Mutations in a nanobody designed against a heterogeneous nuclear ribonucleoprotein L-like protein

The target is heterogeneous nuclear ribonucleoprotein L-like isoform X2 from Dendronephthya gigantea.

Target sequence, possibly a single domain: MYSLKKESNPIPNPLHDTPPSRVIHCRAVADGTKETDLIGVLQPFGKITYVALLPKIRQALVEFEDIDSAVALVRFAQGNPIVLLGRQMYVNFSKSQEIKRLLNTKISIPAPRSLKSPNI

Starting nanobody, numbered sequentially like the target: QVQLQESGGGLVQAGGSLRLSCAASGSISRFNSMGWYRQAPGKQRELVAVISKNAELYADSVKGRFTISRDNAKNTVYLQMDSLRPEDTAVYYCNALRVGGGTEDYWGQGTQVTVSS

A model of the two together, with the target as the first chain:
Amino acid sequence: MYSLKKESNPIPNPLHDTPPSRVIHCRAVADGTKETDLIGVLQPFGKITYVALLPKIRQALVEFEDIDSAVALVRFAQGNPIVLLGRQMYVNFSKSQEIKRLLNTKISIPAPRSLKSPNI
Amino acid sequence: QVQLQESGGGLVQAGGSLRLSCAASGSISRFNSMGWYRQAPGKQRELVAVISKNAELYADSVKGRFTISRDNAKNTVYLQMDSLRPEDTAVYYCNALRVGGGTEDYWGQGTQVTVSS
């Protein structure tokens, strides 16, 4: 058995450098993106249980019900751009503690219609 | 550890079909995702398809022509390739990912697919 890696790293966020998580950190989120836009492009990977859109810094946090969905998304994005409102969005695993800390510190970023408990 | 063995490659005329198989030496239900990649001479390896228990996902270049599937009882993942084109010529690699305390990435040795015009 062996592991094969490409000589160059073609993705912005290498899969093996960030521990896998049910929570996805999205970067370069297009200006004007709404929660429904984000869900629309990510829902094909699996059921989403929480979304936190951070428009001022053009980021988002998206929690899948199943880690398998998050893994599939990050793996797929390595070779296929995720495009949202005409702009490539970058995705990688997020730290679970990061989400809980943001929610516990009451970040002034609404999580309106798709809000579900992040403690699953 | 877990080993992946691809089979089903070969020479086929454009418009034809092939079915690739990836047999795992252990249970595939423990992998968080599995997939197929391909690498043509002089090019970088590219994703073809990914499967998890929640989704089957395809690169745009193969969407509608290729189908990924799995059989947990046989510990095997398949890639059905229809309407083959010369640009599909490549070595096809099976991949599996298992997460636990860390990330375990497994690759097969590859199987050659050659599509002649």

All structures and effects on binding described here are computed predictions, not measurements.

The first trial makes Ser52→Ala/Leu97→Ala/Tyr106→Arg in the nanobody. Ser52 in CDR2 grazes target Asp68 and Ala72; in CDR3, Leu97 rests against target Val71 and Arg75, and Tyr106 has no lasting contact. Predicted binding is greatly reduced relative to the starting design, and no reliable complex emerges. Shortening Leu97 may remove useful hydrophobic contact, but the three effects cannot be separated.

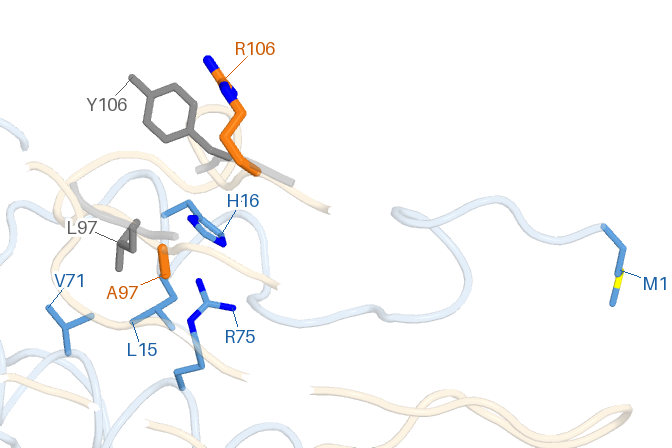
Leu97→Ala and Tyr106→Arg with target Leu15, Val71 and Arg75, showing old side chains in gray, new ones in orange and target residues in blue. The close-ups each come from a single predicted structure, whose polar contacts are dashed; the text counts only contacts that most of the models share.

The second trial changes only that uncommitted CDR3 tyrosine, with Tyr106→Glu. This variant is expected to be a much weaker binder, and its placement on the target is uncertain. Since the tyrosine has no steady partner on the target, the contacts do not explain the loss.

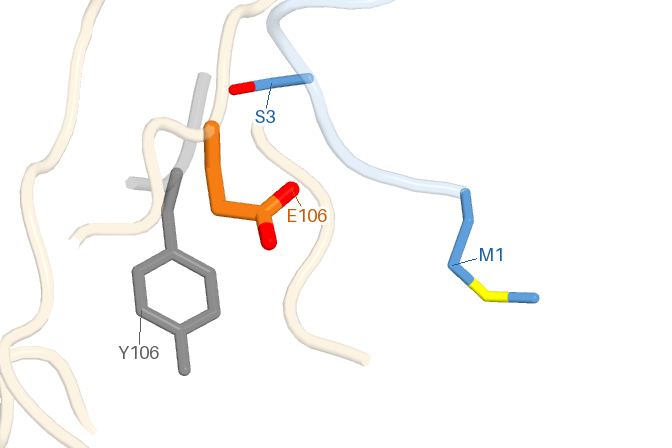
Tyr106→Glu with target Met1 and Ser3.

In the third trial, Ala55→Thr alters a CDR2 residue whose small side chain lies against target Phe45. Predicted binding falls sharply, leaving no dependable arrangement of the two proteins. Threonine branches close to the backbone and adds a hydroxyl, either of which might fit poorly beside the aromatic ring.

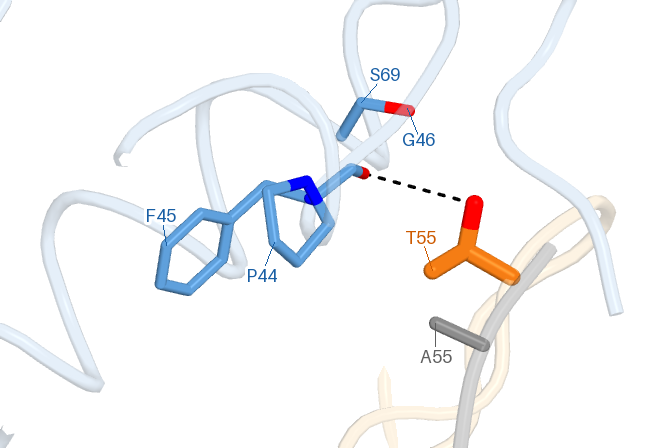
Ala55→Thr with target Pro44, Phe45 and Ser69.

The fourth trial introduces Asn54→Met/Thr103→Ile. Asn54 in CDR2 hydrogen bonds to target Asp66 and Ser69, while Thr103 in CDR3 only brushes target Pro20. A far weaker binder is expected, with no well-defined complex. Methionine cannot reproduce the amide's hydrogen bonds, a plausible cause although neither mutation is tested alone.

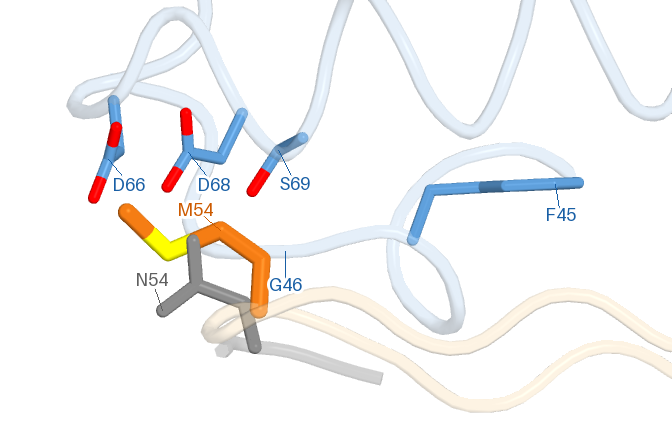
Asn54→Met, overlaid on the earlier design's pose, with target Asp66, Asp68 and Ser69.

Ser52→Tyr, the fifth trial, replaces the small CDR2 residue that skims target Asp68 and Ala72. Predicted binding is severely reduced, and the new contacts cannot be assigned with confidence. A rigid aromatic ring may be hard to accommodate against this stretch of target helix.

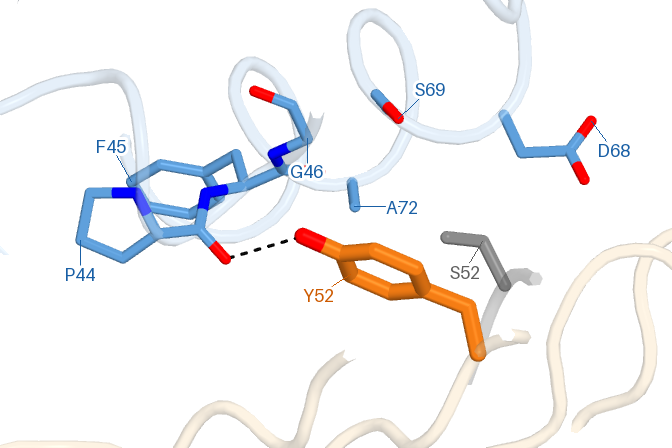
Ser52→Tyr with target Phe45, Asp68, Ser69 and Ala72.

The sixth trial combines Asn54→Ala/Ala55→Gly/Gly101→Arg. Asn54 bonds to target Asp66 and Ser69, Ala55 meets target Phe45, and Gly101 in CDR3 has no consistent partner. The combination is expected to bind much more weakly and finds no settled position. Removing both an amide and a methyl group probably strips CDR2 of contacts, though the arginine could also contribute.

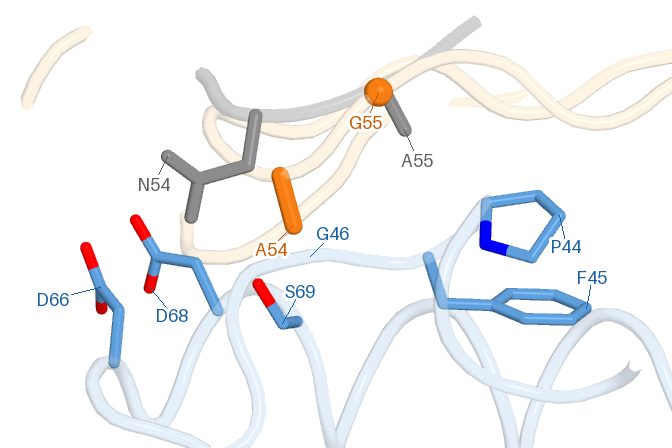
Asn54→Ala and Ala55→Gly, overlaid on the earlier design's pose, with target Phe45, Asp66 and Ser69.

With Leu97→Pro, the seventh trial changes only the CDR3 residue lying against target Val71 and Arg75. Predicted binding drops steeply, and no trustworthy complex results. Proline lacks leucine's reach and restricts the backbone, so it may both lose contact and distort the loop.

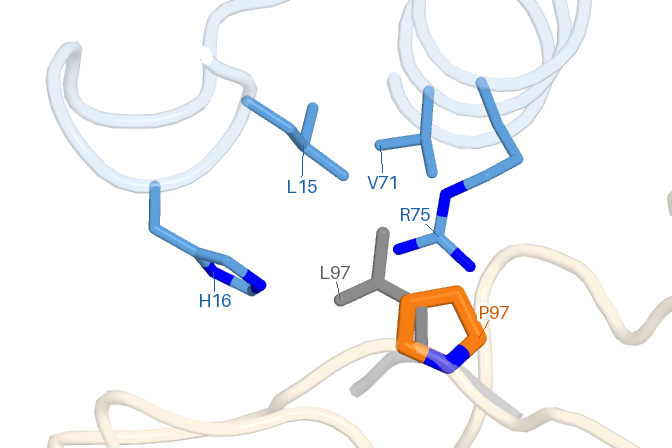
Leu97→Pro, overlaid on the earlier design's pose, with target Val71 and Arg75.

The eighth trial makes Lys53→Arg/Leu97→Tyr/Thr103→His. Lys53 in CDR2 forms salt bridges with target Asp66 and Asp68, Leu97 contacts target Val71 and Arg75, and Thr103 grazes target Pro20. The expected result is a far weaker binder of uncertain orientation. Arginine preserves the positive charge, so the new rings in CDR3 may be more disruptive, but nothing isolates their effect.

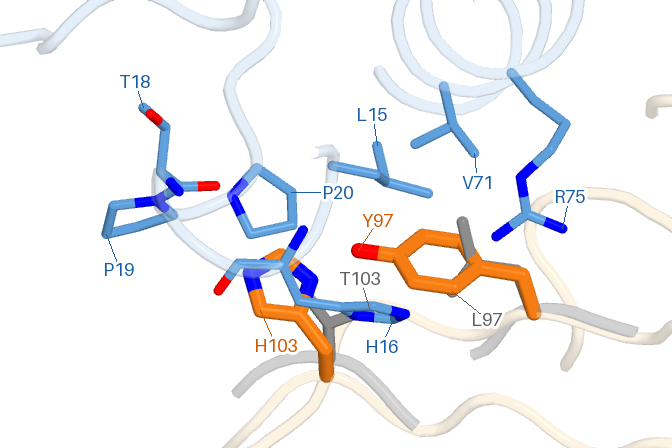
Thr103→His and Leu97→Tyr, overlaid on the earlier design's pose, with target Pro20, Val71 and Arg75.

In the ninth trial, Ala55→Val revisits the CDR2 residue touching target Phe45. Predicted binding is greatly reduced, without a reliable complex to inspect. Valine resembles threonine in shape but has no hydroxyl, so their shared outcome suggests that branched bulk matters more here than polarity.

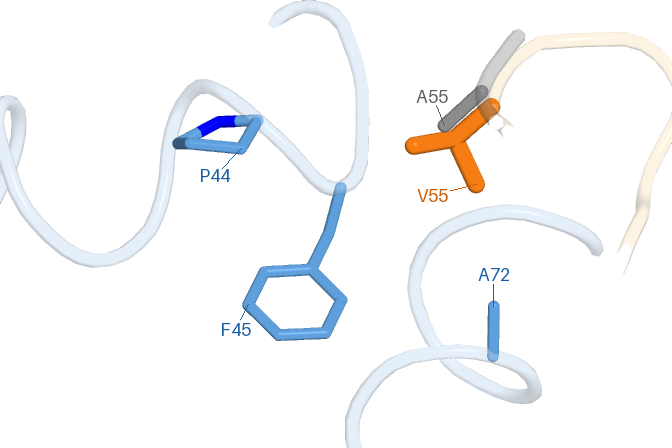
Ala55→Val with target Pro44, Phe45 and Ala72.

The tenth trial alters CDR2 through Ser52→Gly/Glu56→Pro/Leu57→Val. Ser52 lightly touches target Asp68 and Ala72, Glu56 has no stable contact, and Leu57 sits against target Phe45 and Phe76. This nanobody is expected to be a much weaker binder and cannot be placed with confidence. Glycine loosens a backbone and proline constrains it, so together they may reshape the loop.

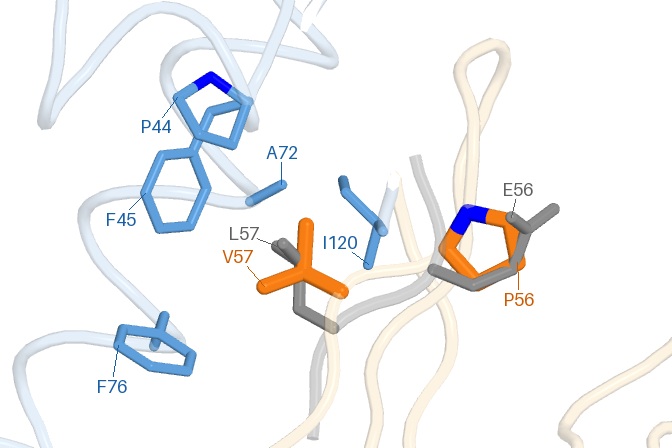
Leu57→Val and Glu56→Pro with target Phe45, Ala72 and Phe76.

The eleventh trial is Leu57→Ile/Val99→Leu. Leu57 touches target Phe45 and Phe76, and Val99 in CDR3 touches target Pro20 and Val71. Predicted binding is reduced. Both positions keep their partners, with Ile57 adding target Pro44 and Leu99 adding target Ile67, while binder Asn32 moves its packing from target Val71 to Asp68. The added contacts do not explain the loss, which may reflect a poorer match in shape.

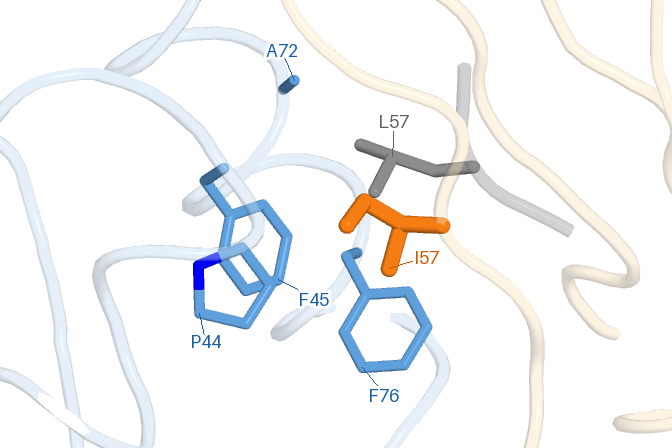
Leu57→Ile with target Pro44, Phe45 and Phe76.

Leu97→Tyr/Tyr106→Val, the twelfth trial, replaces the leucine beside target Val71 and Arg75 and the tyrosine that lacks a steady partner. A much weaker binder is expected, and its contacts are unresolved. Either mutation could be responsible, since each position has already proved sensitive when changed alone.

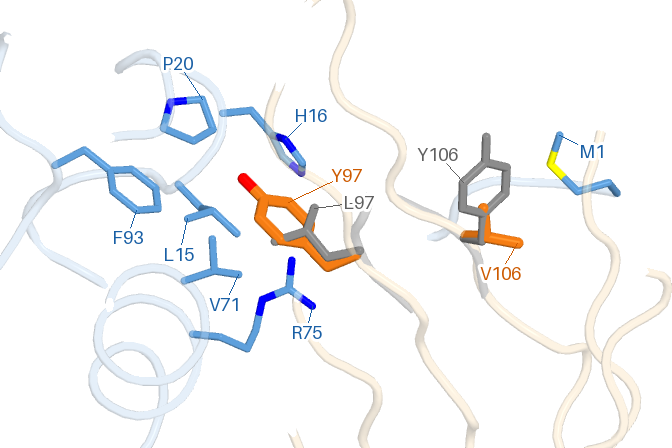
Leu97→Tyr and Tyr106→Val, overlaid on the earlier design's pose, with target Leu15, Val71 and Arg75.

The thirteenth trial, Asn54→Ser, changes just the residue that hydrogen bonds to target Asp66 and Ser69. Predicted binding is heavily reduced, and no clear binding mode remains. Serine is polar but shorter, and together with the methionine and alanine variants it suggests a need for the reach and bonding pattern of asparagine.

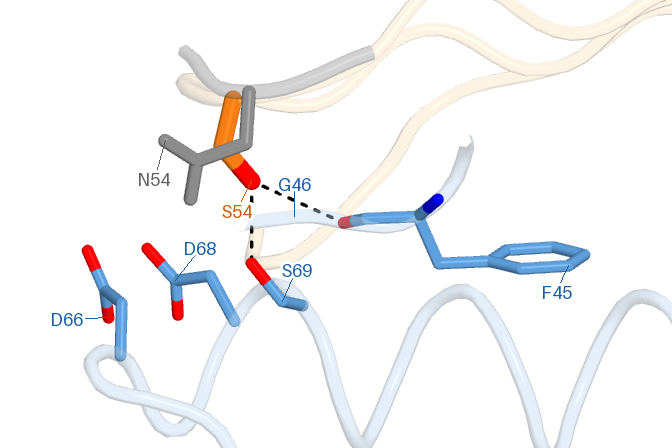
Asn54→Ser with target Asp66, Asp68 and Ser69.

The fourteenth trial applies Leu57→Val alone, at the contact with target Phe45 and Phe76. Predicted binding is improved, and this variant replaces the starting design as the running best. Val57 retains both aromatic partners, and the nanobody shifts, with its Val50 now reaching target Phe76. The shorter side chain may let the surfaces settle closer. The loss in the tenth trial therefore probably involves the accompanying glycine or proline.

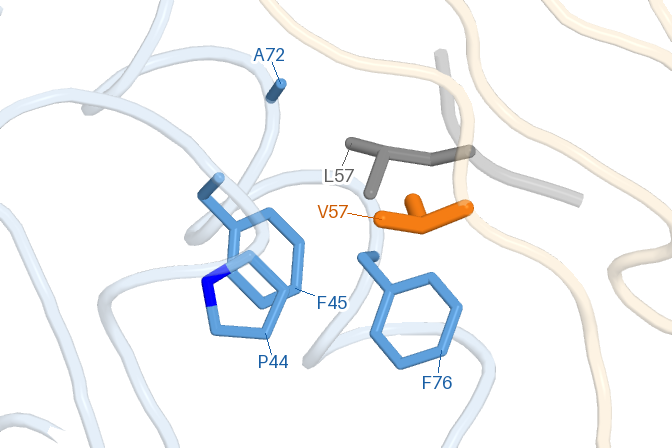
Leu57→Val with target Phe45, Ala72 and Phe76.

On this background, the fifteenth trial makes Ser52→Ile/Asn54→His/Val57→Leu. Ser52 skims target Asp68 and Ala72, Asn54 bonds to target Asp66 and Ser69, and Val57 meets target Phe45 and Phe76. Predicted binding falls far below that of the running best. Ile52 rests on target Ala72 and Leu57 keeps both phenylalanines, but His54 has no steady partner. Binder Asn32, Leu47 and Val50 lose their packing against target Val71, Gly79 and Ala72, respectively. The missing hydrogen bonds and the return to leucine probably both contribute.

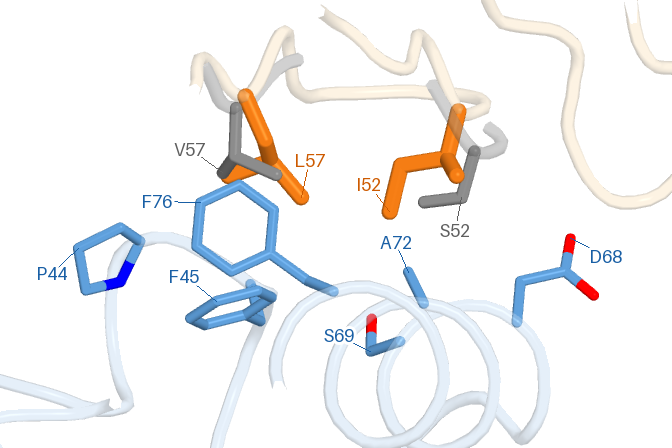
Val57→Leu and Ser52→Ile with target Phe45, Ala72 and Phe76.

The sixteenth trial introduces Ser33→Ile/Ser52→Leu. Both serines make only glancing contact, Ser33 in CDR1 with target Val71 and Ala72, and Ser52 with target Asp68 and Ala72. The variant is expected to be a stronger binder and becomes the running best, carrying both mutations alongside Val57. Ile33 now lies against target Asp68 and Val71, and Leu52 against target Ala72. As the nanobody shifts, its framework residue Leu47 trades contact with target Gly79 for a backbone hydrogen bond to Asn80, while binder Asn32 and Val50 part from target Val71 and Phe76, respectively. Fuller hydrophobic coverage of the helix probably outweighs these losses, though neither mutation can be credited alone.

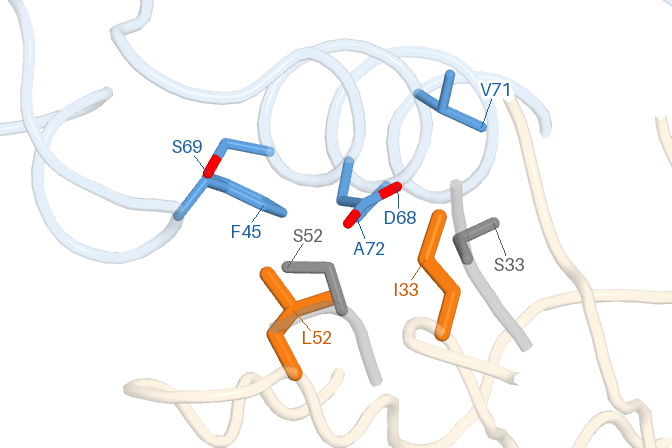
Ser52→Leu and Ser33→Ile with target Asp68, Val71 and Ala72.

In the seventeenth trial, Leu52→Lys/Val99→Ile replaces the leucine on target Ala72 and the valine on target Pro20 and Val71. A weaker binder is expected, so the running best stands. Lys52 leaves Ala72 to lie along target Asp68 and Ser69, hydrogen bonding to Ser69 and the backbone of target Phe45. Ile99 keeps target Val71 but exchanges Pro20 for Ile67. In the shifted complex, binder Val57 loses target Phe76 and binder Leu97 loses target Arg75. The new hydrogen bonds apparently do not repay the lost packing.

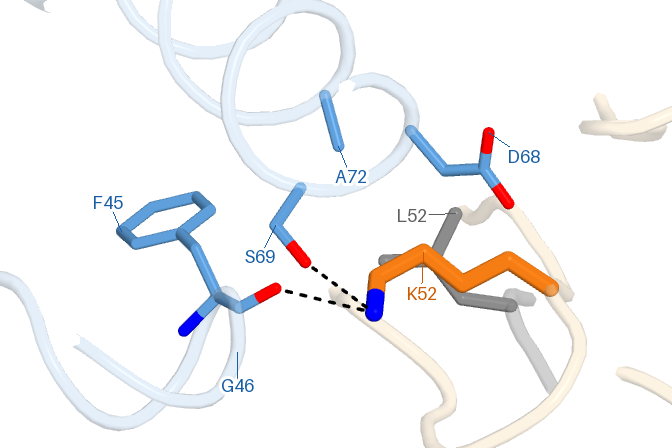
Leu52→Lys with target Phe45, Asp68, Ser69 and Ala72.

The eighteenth trial makes Ala59→Val/Gly101→Arg/Thr103→Ile. Ala59 in CDR2 brushes target Phe76 and Asn80, while neither CDR3 residue has a steady contact in the running best. Predicted binding is improved, and all three mutations are kept. Val59 remains marginal and Arg101 only grazes target Pro19 and Pro20, but Ile103 nestles against target Leu15, Pro20, Val71 and Phe93. The nanobody shifts, losing the hydrogen bonds from its Leu47 to target Asn80 and from its Asn95 to target Arg75. Covering the hydrophobic patch is a plausible source of the gain, although no variant isolates it. The same isoleucine accompanies a large loss in the fourth trial, so it does not guarantee improvement.

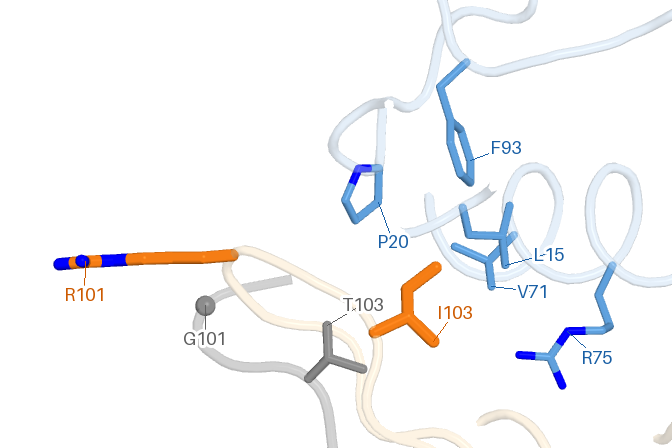
Thr103→Ile and Gly101→Arg, with the old binder overlaid on the new pose, alongside target Leu15, Pro20, Val71 and Phe93.

The best design overall carries Ser33→Ile/Ser52→Leu/Leu57→Val/Ala59→Val/Gly101→Arg/Thr103→Ile. It is expected to be a much stronger binder than the starting nanobody, and its interface is predicted with confidence.

Final sequence: QVQLQESGGGLVQAGGSLRLSCAASGSISRFNIMGWYRQAPGKQRELVAVILKNAEVYVDSVKGRFTISRDNAKNTVYLQMDSLRPEDTAVYYCNALRVGRGIEDYWGQGTQVTVSS

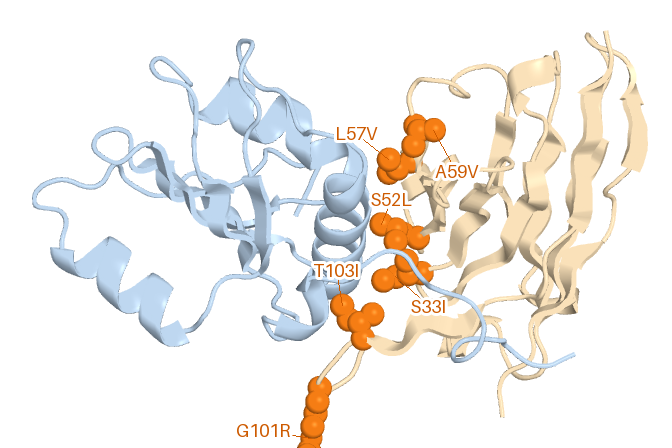
The whole final complex, with the target in pale blue, the binder in pale orange and side chains that differ from the start as orange spheres.

The predictions favor a binder that covers this target's hydrophobic surface with aliphatic side chains of suitable size. In the nanobody, Ile33 and Leu52 cover the target helix at Asp68, Val71 and Ala72, while Leu47 meets target Phe76 and a compact Val57 meets both Phe45 and Phe76. In CDR3, Leu97 lies along target Arg75, and Val99 and Ile103 share the target patch formed by Leu15, Pro20, Ile67, Val71 and Phe93. Polar partners complete the interface: binder Asn32 hydrogen bonds to target Asp68, and target Arg75 receives a hydrogen bond from binder Tyr37 and a salt bridge from binder Asp105.

The predictions also favor retaining binder Asn54, Ala55 and Tyr106, although none is among the main final contacts. They disfavor tyrosine at binder position 52, branched residues at 55 and proline at 97, and, less certainly because these are tried only in combination, lysine at 52 and larger residues at 99. Added contacts alone do not ensure better predicted binding, and the gains come with trimming one existing contact and placing hydrophobic side chains where small polar ones scarcely reach the target.